An arginine near the end of a helix marks this site on a VbhA domain-containing antitoxin from Pseudomonadaceae, and both chains of an antibody Fv reach for it. Every structure and binding effect described here is a computed prediction, not a measurement.

Target: MTGTQVRQQLLEAEARTWLRKGYTSPERIEELREFIGKKRGSAAVEQLVEEMRRQWGRRRDWLTPGGDGA

Starting Fv: VH: EVKLEESGGGLVQPGGSMKLSCVASGITFSDSSMSWVRQSPEKGLEWVAEILKKSMGYATHYAASVKGRFTISRDDSKSSVYLQMNNLRPEDTGIYYCTTDSKLSGAMEYWGQGTSLTVSS VL: DIVLTQSPASLAVSLGQRATISCRASESASGNIFLEMNWFQQRPGQPPKLLIYAVSSLESGVPARFSGSGSGTDFSLNIHPMEEDDTAMYFCQQDRDDVWTFGGGTKLEIK

Modelled complex:
Amino acid sequence: MTGTQVRQQLLEAEARTWLRKGYTSPERIEELREFIGKKRGSAAVEQLVEEMRRQWGRRRDWLTPGGDGA
Amino acid sequence: EVKLEESGGGLVQPGGSMKLSCVASGITFSDSSMSWVRQSPEKGLEWVAEILKKSMGYATHYAASVKGRFTISRDDSKSSVYLQMNNLRPEDTGIYYCTTDSKLSGAMEYWGQGTSLTVSS
Amino acid sequence: DIVLTQSPASLAVSLGQRATISCRASESASGNIFLEMNWFQQRPGQPPKLLIYAVSSLESGVPARFSGSGSGTDFSLNIHPMEEDDTAMYFCQQDRDDVWTFGGGTKLEIK
Repeated sequence: MTGTQVRQQLLEAEARTWLRKGYTSPERIEELREFIGKKRGSAAVEQLVEEMRRQWGRRRDWLTPGGDGA
Repeated sequence: EVKLEESGGGLVQPGGSMKLSCVASGITFSDSSMSWVRQSPEKGLEWVAEILKKSMGYATHYAASVKGRFTISRDDSKSSVYLQMNNLRPEDTGIYYCTTDSKLSGAMEYWGQGTSLTVSS
Repeated sequence: DIVLTQSPASLAVSLGQRATISCRASESASGNIFLEMNWFQQRPGQPPKLLIYAVSSLESGVPARFSGSGSGTDFSLNIHPMEEDDTAMYFCQQDRDDVWTFGGGTKLEIK
């Protein structure tokens, strides 16, 4: 596994973590932008939000239903 | 390339049963979610059911109009998804498509040619 | 559940002109900024073909004369310039809460 592959997997995992916490509303995303932007800069936050968008579209691959469909 | 081939459609009486099959190739089937979508002149395109991949526990979801009457299932060793349809009604008449999602976007990128079901007395 | 209402149901457009198809969701997607609208083209005798995903992203191989836009409850598909091969049915679709919902379809023809 290459260093680029490891970085992408970590980005995907981080995006999924925020989505599991319910970070999908405009208000919650603005909170995330402020928090991540202060720590890692604007480029990093936009990369994370864009990955969250991709992971939301693919949620059938990873997002466990909240106890309903079990 | 990706191919989805449906079969099993035909003419059936109201109250009858029918089982549709769809065979996939060109994808890693055990890592793919599958859906059935039907189409009629009266109602257009209507999603019917989905079954998620093995790592998602083969979870299933159904449209309200078919819940309790239709059962989606899969056999990963045959790269196949099935739709068991019971207690059929005239409004179930249509073309039934097998679909699977893009690994890039999650959208319904791949569609079969469809199999025709007619429910008529 | 979500209802997607397309308008118009039928549209005739002269070659080279602009065709615009609207899709309205019964509930806003603004509570989730990642909820997206997809568009499909269906030519006679063929299965639906994905044109646009994520509101405005063109699927591979789709001509640039197709474009998508919108937010909240109001979305549109734009075709400019209209070509003969664009005669088809067009459907919008949204994926929300483990349910896929399609619009009722718009028949597009050459005038």

Residues marked HC (heavy chain) or LC (light chain) are the antibody's, numbered sequentially along each chain; unmarked residues are the target's. That arginine, Arg60, lies in a charged stretch with Arg58, Arg59 and Asp61, while Leu19, Ile29, Met52 and Trp56 form a hydrophobic patch. Each design modifies the reference, the best sequence so far.

The first design is HC E50T+L52S+S105Y. HC Glu50 forms a salt bridge with Arg60, HC Leu52 packs against it, and HC Ser105 grazes Gly57 and Arg58. The predicted effect is strongly unfavorable for binding. The smaller threonine and serine hardly reach Arg60, and the tyrosine adds little, so lost packing may be responsible.

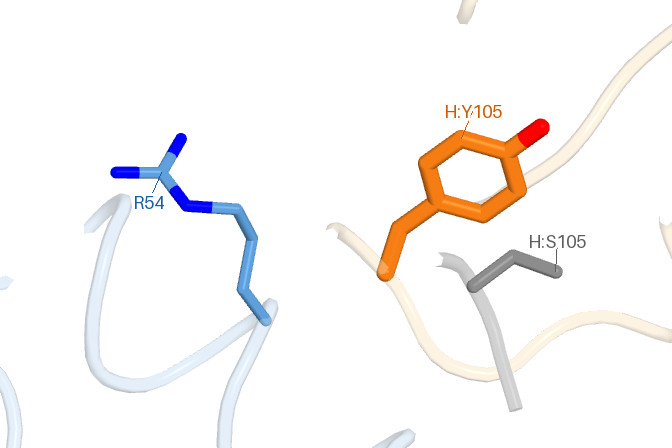
HC S105Y near Arg54, with the old side chain gray, the new one orange and target residues blue. These views use one predicted model apiece and draw its polar contacts as dashes; the discussion ignores those that don't recur across predictions.

In LC F34V+R96L, LC Phe34 starts out on the hydrophobic patch and LC Arg96 brushes Arg59. According to the structural model, the pair greatly decreases binding. No reliable pose emerges; valine is probably too small to replace the ring.

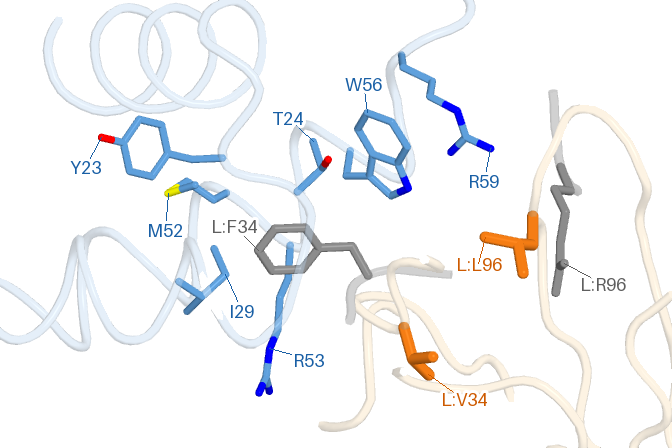
LC F34V+R96L with Thr24, Ile29, Met52, Trp56 and Arg59.

HC K103R + LC N32Y replaces a lysine that bonds to Arg58 and Asp61, and an asparagine resting on Thr24 and Trp56. If these swaps are introduced, the predicted verdict is severe impairment. Both enlarge contacting residues, but without a dependable pose the cause stays open.

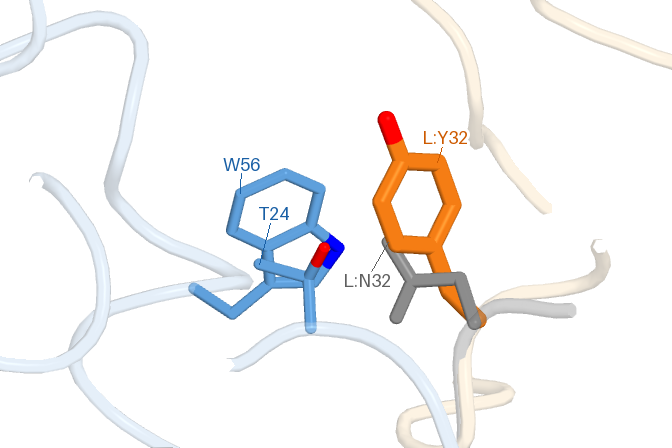
LC N32Y beside Thr24 and Trp56.

HC E50I+D101P removes the glutamate paired with Arg60 and an aspartate at that arginine's edge. Following these swaps, the target is predicted to be bound about as well as by the reference, which stays. Neither new residue keeps a steady contact, suggesting that this salt bridge is dispensable.

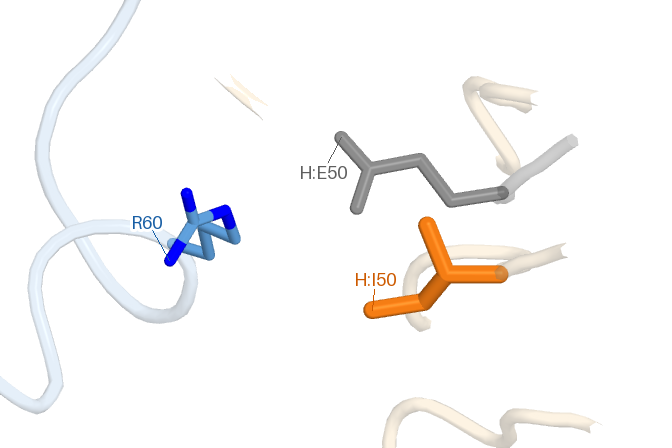
HC E50I beside Arg60.

Next comes HC G106E + LC S30R+D95R. The glycine skims Gly57 and Arg58, the serine skims Pro26, and LC Asp95 forms salt bridges with Arg59 and Arg60. The computed effect is highly unfavorable, and the pose is uncertain. Placing a positive charge against arginines is a plausible cause.

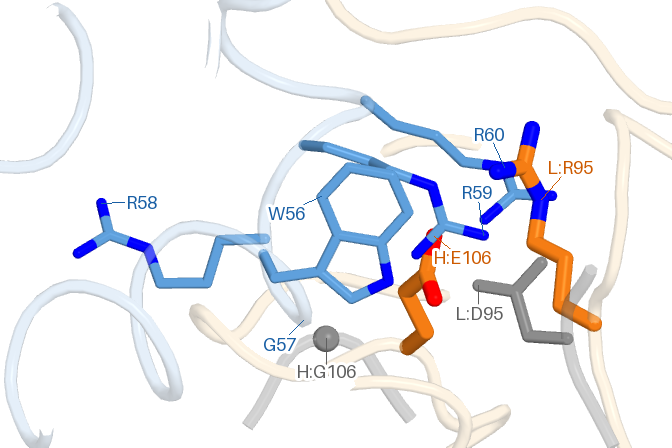
LC D95R and HC G106E, laid onto the earlier pose, near Trp56 through Arg60.

HC D101E+G106D + LC V99H changes residues lightly touching Arg60, Gly57 and Arg58, plus a valine with no stable contact. The model leaves binding essentially unaffected, and the reference stands. HC Asp106 gains a salt bridge to Arg60 and backbone hydrogen bonds. However, both new acids approach Asp61, which loses its bridge to HC Lys103, so gains and costs may cancel.

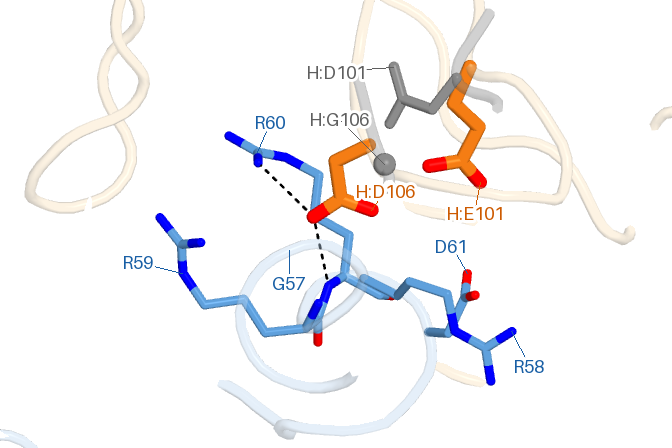
HC G106D+D101E beside Gly57 through Asp61.

HC L52F+L104I + LC G31L alters the leucine on Arg60, a leucine grazing Arg58 and a glycine near Thr24 through Pro26. With these swaps, the expected verdict is impairment. The phenylalanine keeps Arg60 and reaches Pro65, while HC Met56 loses Leu63. The contacts offer no clear explanation.

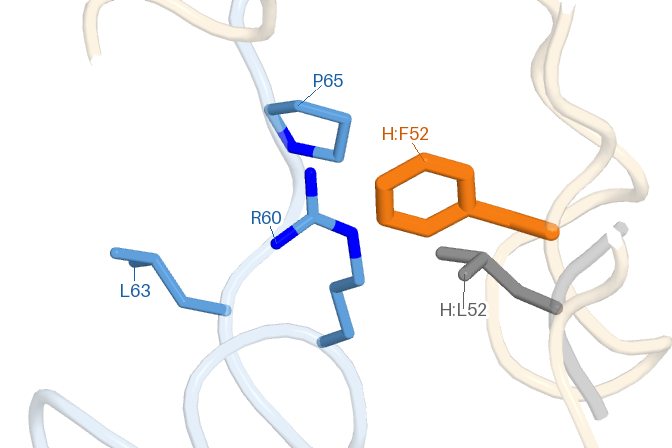
HC L52F with Arg60, Leu63 and Pro65.

In HC M56R + LC E36Q+D98N, the outgoing methionine lies on Asp61, Trp62 and Leu63, and the acids brush Arg53 and Arg60, respectively. The target is predicted to be bound better, and this design becomes the reference. HC Arg56 still packs on Asp61 and Trp62 but adds hydrogen bonds to Thr64 and the backbone of Arg60 and Leu63, while LC Gln36 settles against Gly57. A long side chain with a hydrogen-donating tip plausibly suits this loop, though the swaps share the credit.

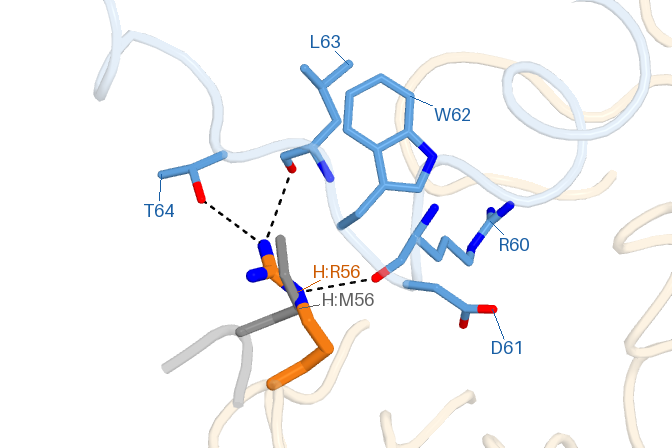
HC M56R beside Arg60 through Thr64.

LC F34W+S57F changes the ring on the hydrophobic patch and a serine without steady contact. The modelled effect is strongly unfavorable for binding. Tryptophan retains only Ile29 and Arg53, and LC Ile33 loses its backbone hydrogen bonds. LC Phe57 finds Glu50, Arg53 and Arg54, but the larger ring at LC 34 seems to unseat its loop.

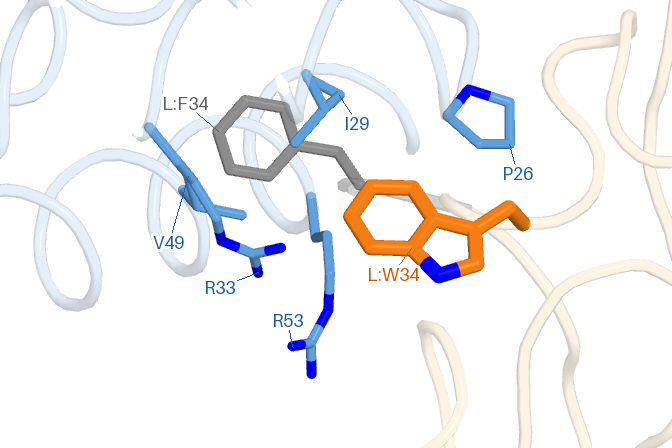
LC F34W, with the old binder laid onto the new pose, near Pro26, Ile29, Arg33, Val49 and Arg53.

HC K103R + LC I33V+V55I+D95E makes conservative changes. The lysine bonds to Arg58, the isoleucine contacts Thr24, Pro26, Ile29 and Arg53, the valine has no steady partner, and the aspartate bridges Arg59 and Arg60. According to the model, binding decreases. LC Glu95 keeps the salt bridges but loses a hydrogen bond to the Arg59 backbone, and LC Val33 gives up Ile29 and Arg53. Matching charge alone may not preserve the fit.

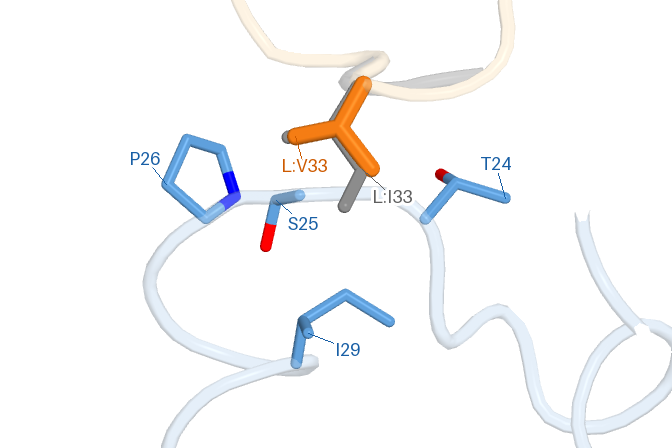
LC I33V beside Thr24, Ser25, Pro26 and Ile29.

HC L52N+L104F + LC D95E+V99P replaces the leucine on Arg60, the aspartate bridging Arg59 and Arg60, and residues skimming Arg58 and Arg60. The predicted verdict is severe impairment. HC Asn52 trades packing for a hydrogen bond to the Arg60 backbone, LC Glu95 forms no salt bridge, and HC Lys53 loses its bridge to Asp61. A looser hold on the charged stretch is the likely reason.

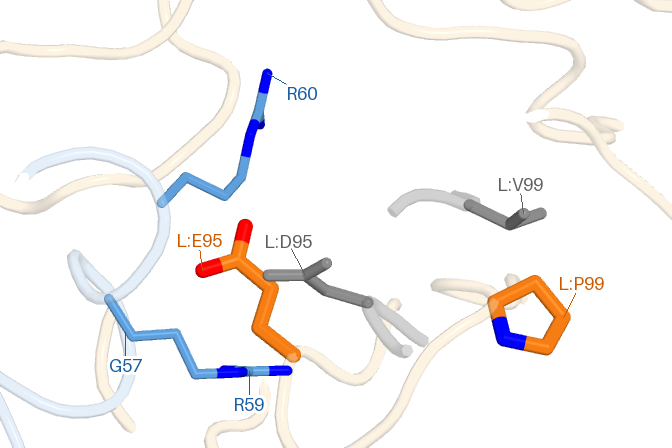
LC D95E+V99P near Gly57, Arg59 and Arg60.

HC S102R + LC G31S swaps a serine with no lasting contact and the glycine skimming Thr24 through Pro26. Following this, the target is expected to be bound worse than by the reference. Neither residue gains a partner. HC Asp101 now lies near the like-charged Asp61, a tentative explanation at most.

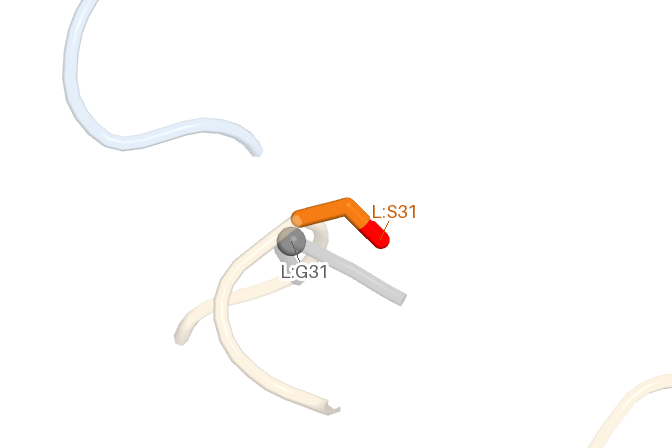
LC G31S, with no target residue close enough to draw.

HC S105H + LC I33V changes the serine near Gly57 and Arg58 and the isoleucine bonded through its backbone to Thr24 and Arg53. The predicted effect is favorable, making this the reference. Valine sheds Ile29 but this time keeps both hydrogen bonds, and histidine just reaches Arg54. These small differences do not explain the gain, and the valine's earlier showing suggests that context matters.

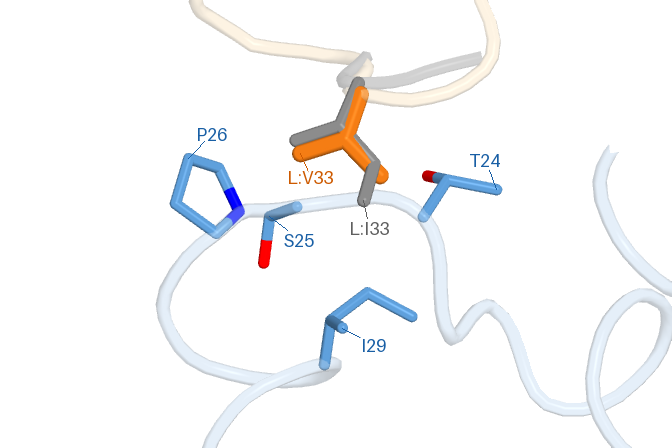
LC I33V with Thr24, Ser25, Pro26 and Ile29.

HC R56K+D101Y + LC F34Y+V99I alters the arginine on the Arg60 to Leu63 stretch, the ring on the patch, and residues brushing Arg60. In the model, binding decreases sharply. Lysine keeps only the Leu63 hydrogen bond. LC Tyr34 leaves Leu19, Met52 and Trp56 and bonds to Arg33 and Arg53, while LC Val33 loses its bond to Thr24. The patch may accommodate a hydroxyl poorly.

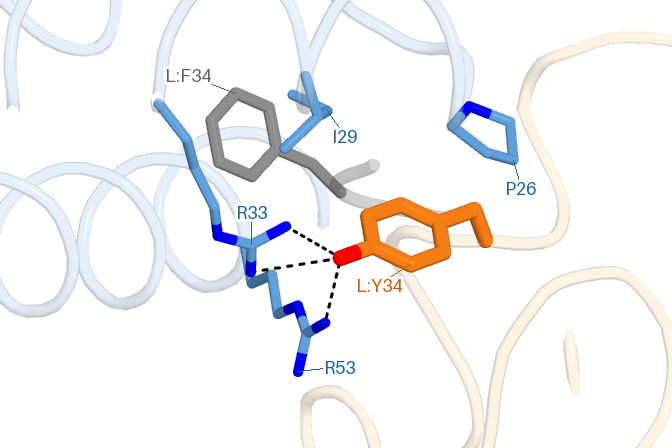
LC F34Y, with the old binder laid onto the new pose, near Pro26, Ile29, Arg33 and Arg53.

In HC S33D+L104I + LC D97Y+W100R, the serine grazes Asp61, the leucine now packs on Arg54, the aspartate grazes Arg59, and the tryptophan rests on Arg60. The computed verdict is impairment. HC Asp33 sits near Asp61 and LC Arg100 near Arg60, so like charges probably repel where the tryptophan once supplied packing.

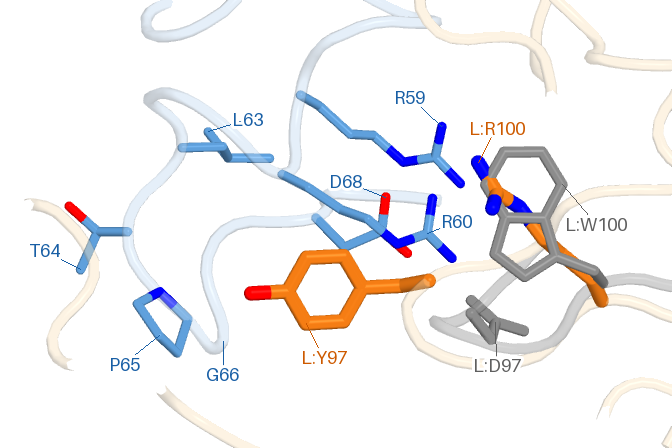
LC D97Y+W100R near Arg59, Arg60, Leu63 through Gly66, and Asp68.

HC S33D+S102F + LC Y53D+D95E replaces serines skirting Asp61 and Arg58, a framework tyrosine without steady contact, and the aspartate bridging Arg59 and Arg60. The target is predicted to be bound far worse. LC Glu95 bridges only Arg59, and HC Glu50 and HC Leu52 stop packing on Arg60. Again, an uncovered Arg60 is a likely cost.

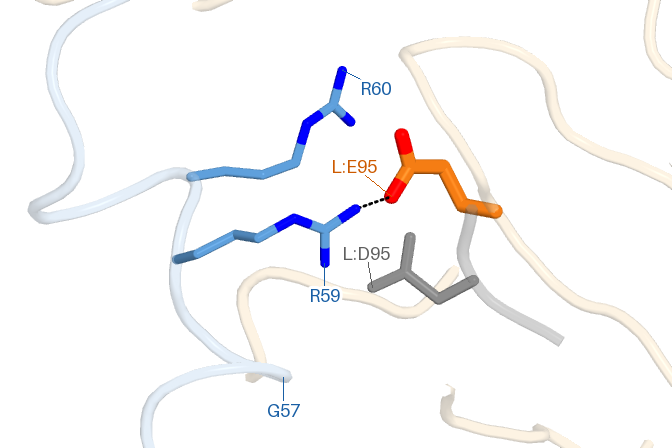
LC D95E beside Gly57, Arg59 and Arg60.

HC S33L+D101N+L104Y + LC L35E changes the leucine on Arg54 and residues that lightly touch Asp61, Arg60 and Trp56. The predicted effect is favorable, and the reference moves here. HC Leu33 packs on Arg60, and HC Tyr104 both packs against and hydrogen-bonds to Arg54. These additions may outweigh the loss of other contacts, including the HC Lys53 salt bridge to Asp61, although no swap is isolated.

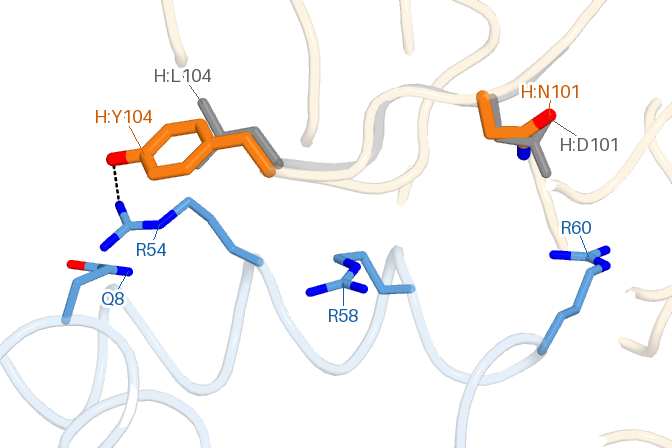
HC L104Y+D101N with Gln8, Arg54, Arg58 and Arg60.

This design is the best overall, with a confidently modelled interface and much better predicted binding than the start. It carries HC S33L+M56R+D101N+L104Y+S105H and LC I33V+L35E+E36Q+D98N.

Final Fv: VH: EVKLEESGGGLVQPGGSMKLSCVASGITFSDSLMSWVRQSPEKGLEWVAEILKKSRGYATHYAASVKGRFTISRDDSKSSVYLQMNNLRPEDTGIYYCTTNSKYHGAMEYWGQGTSLTVSS VL: DIVLTQSPASLAVSLGQRATISCRASESASGNVFEQMNWFQQRPGQPPKLLIYAVSSLESGVPARFSGSGSGTDFSLNIHPMEEDDTAMYFCQQDRDNVWTFGGGTKLEIK

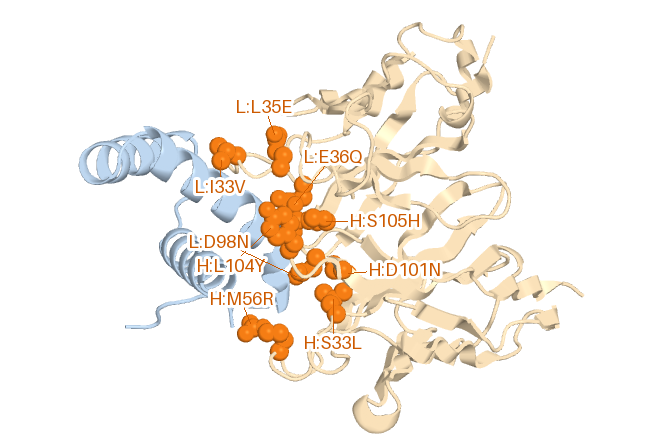
The final complex, with the target pale blue, the antibody pale orange and changed side chains as orange spheres.

The predictions favor phenylalanine at LC 34 on the hydrophobic patch, beside a residue at LC 33 whose backbone bonds to Thr24 and Arg53. Around Arg60 they favor nonpolar packing from HC Leu33, HC Leu52 and LC Trp100, with the short acid LC Asp95 bridging Arg59 and Arg60; the HC Glu50 salt bridge appears less important. Arginine at HC 56 suits the loop through Thr64, lysine at HC 103 pairs with Asp61, and tyrosine at HC 104 offers Arg54 both a ring and a hydroxyl.

They disfavor resizing LC Phe34 or giving it a hydroxyl, lengthening LC Asp95, replacing HC Leu52, aspartate at HC 33, and new positive charges facing Arg59 and Arg60. Because the swaps come in groups, the firmest lessons are those that recur across designs.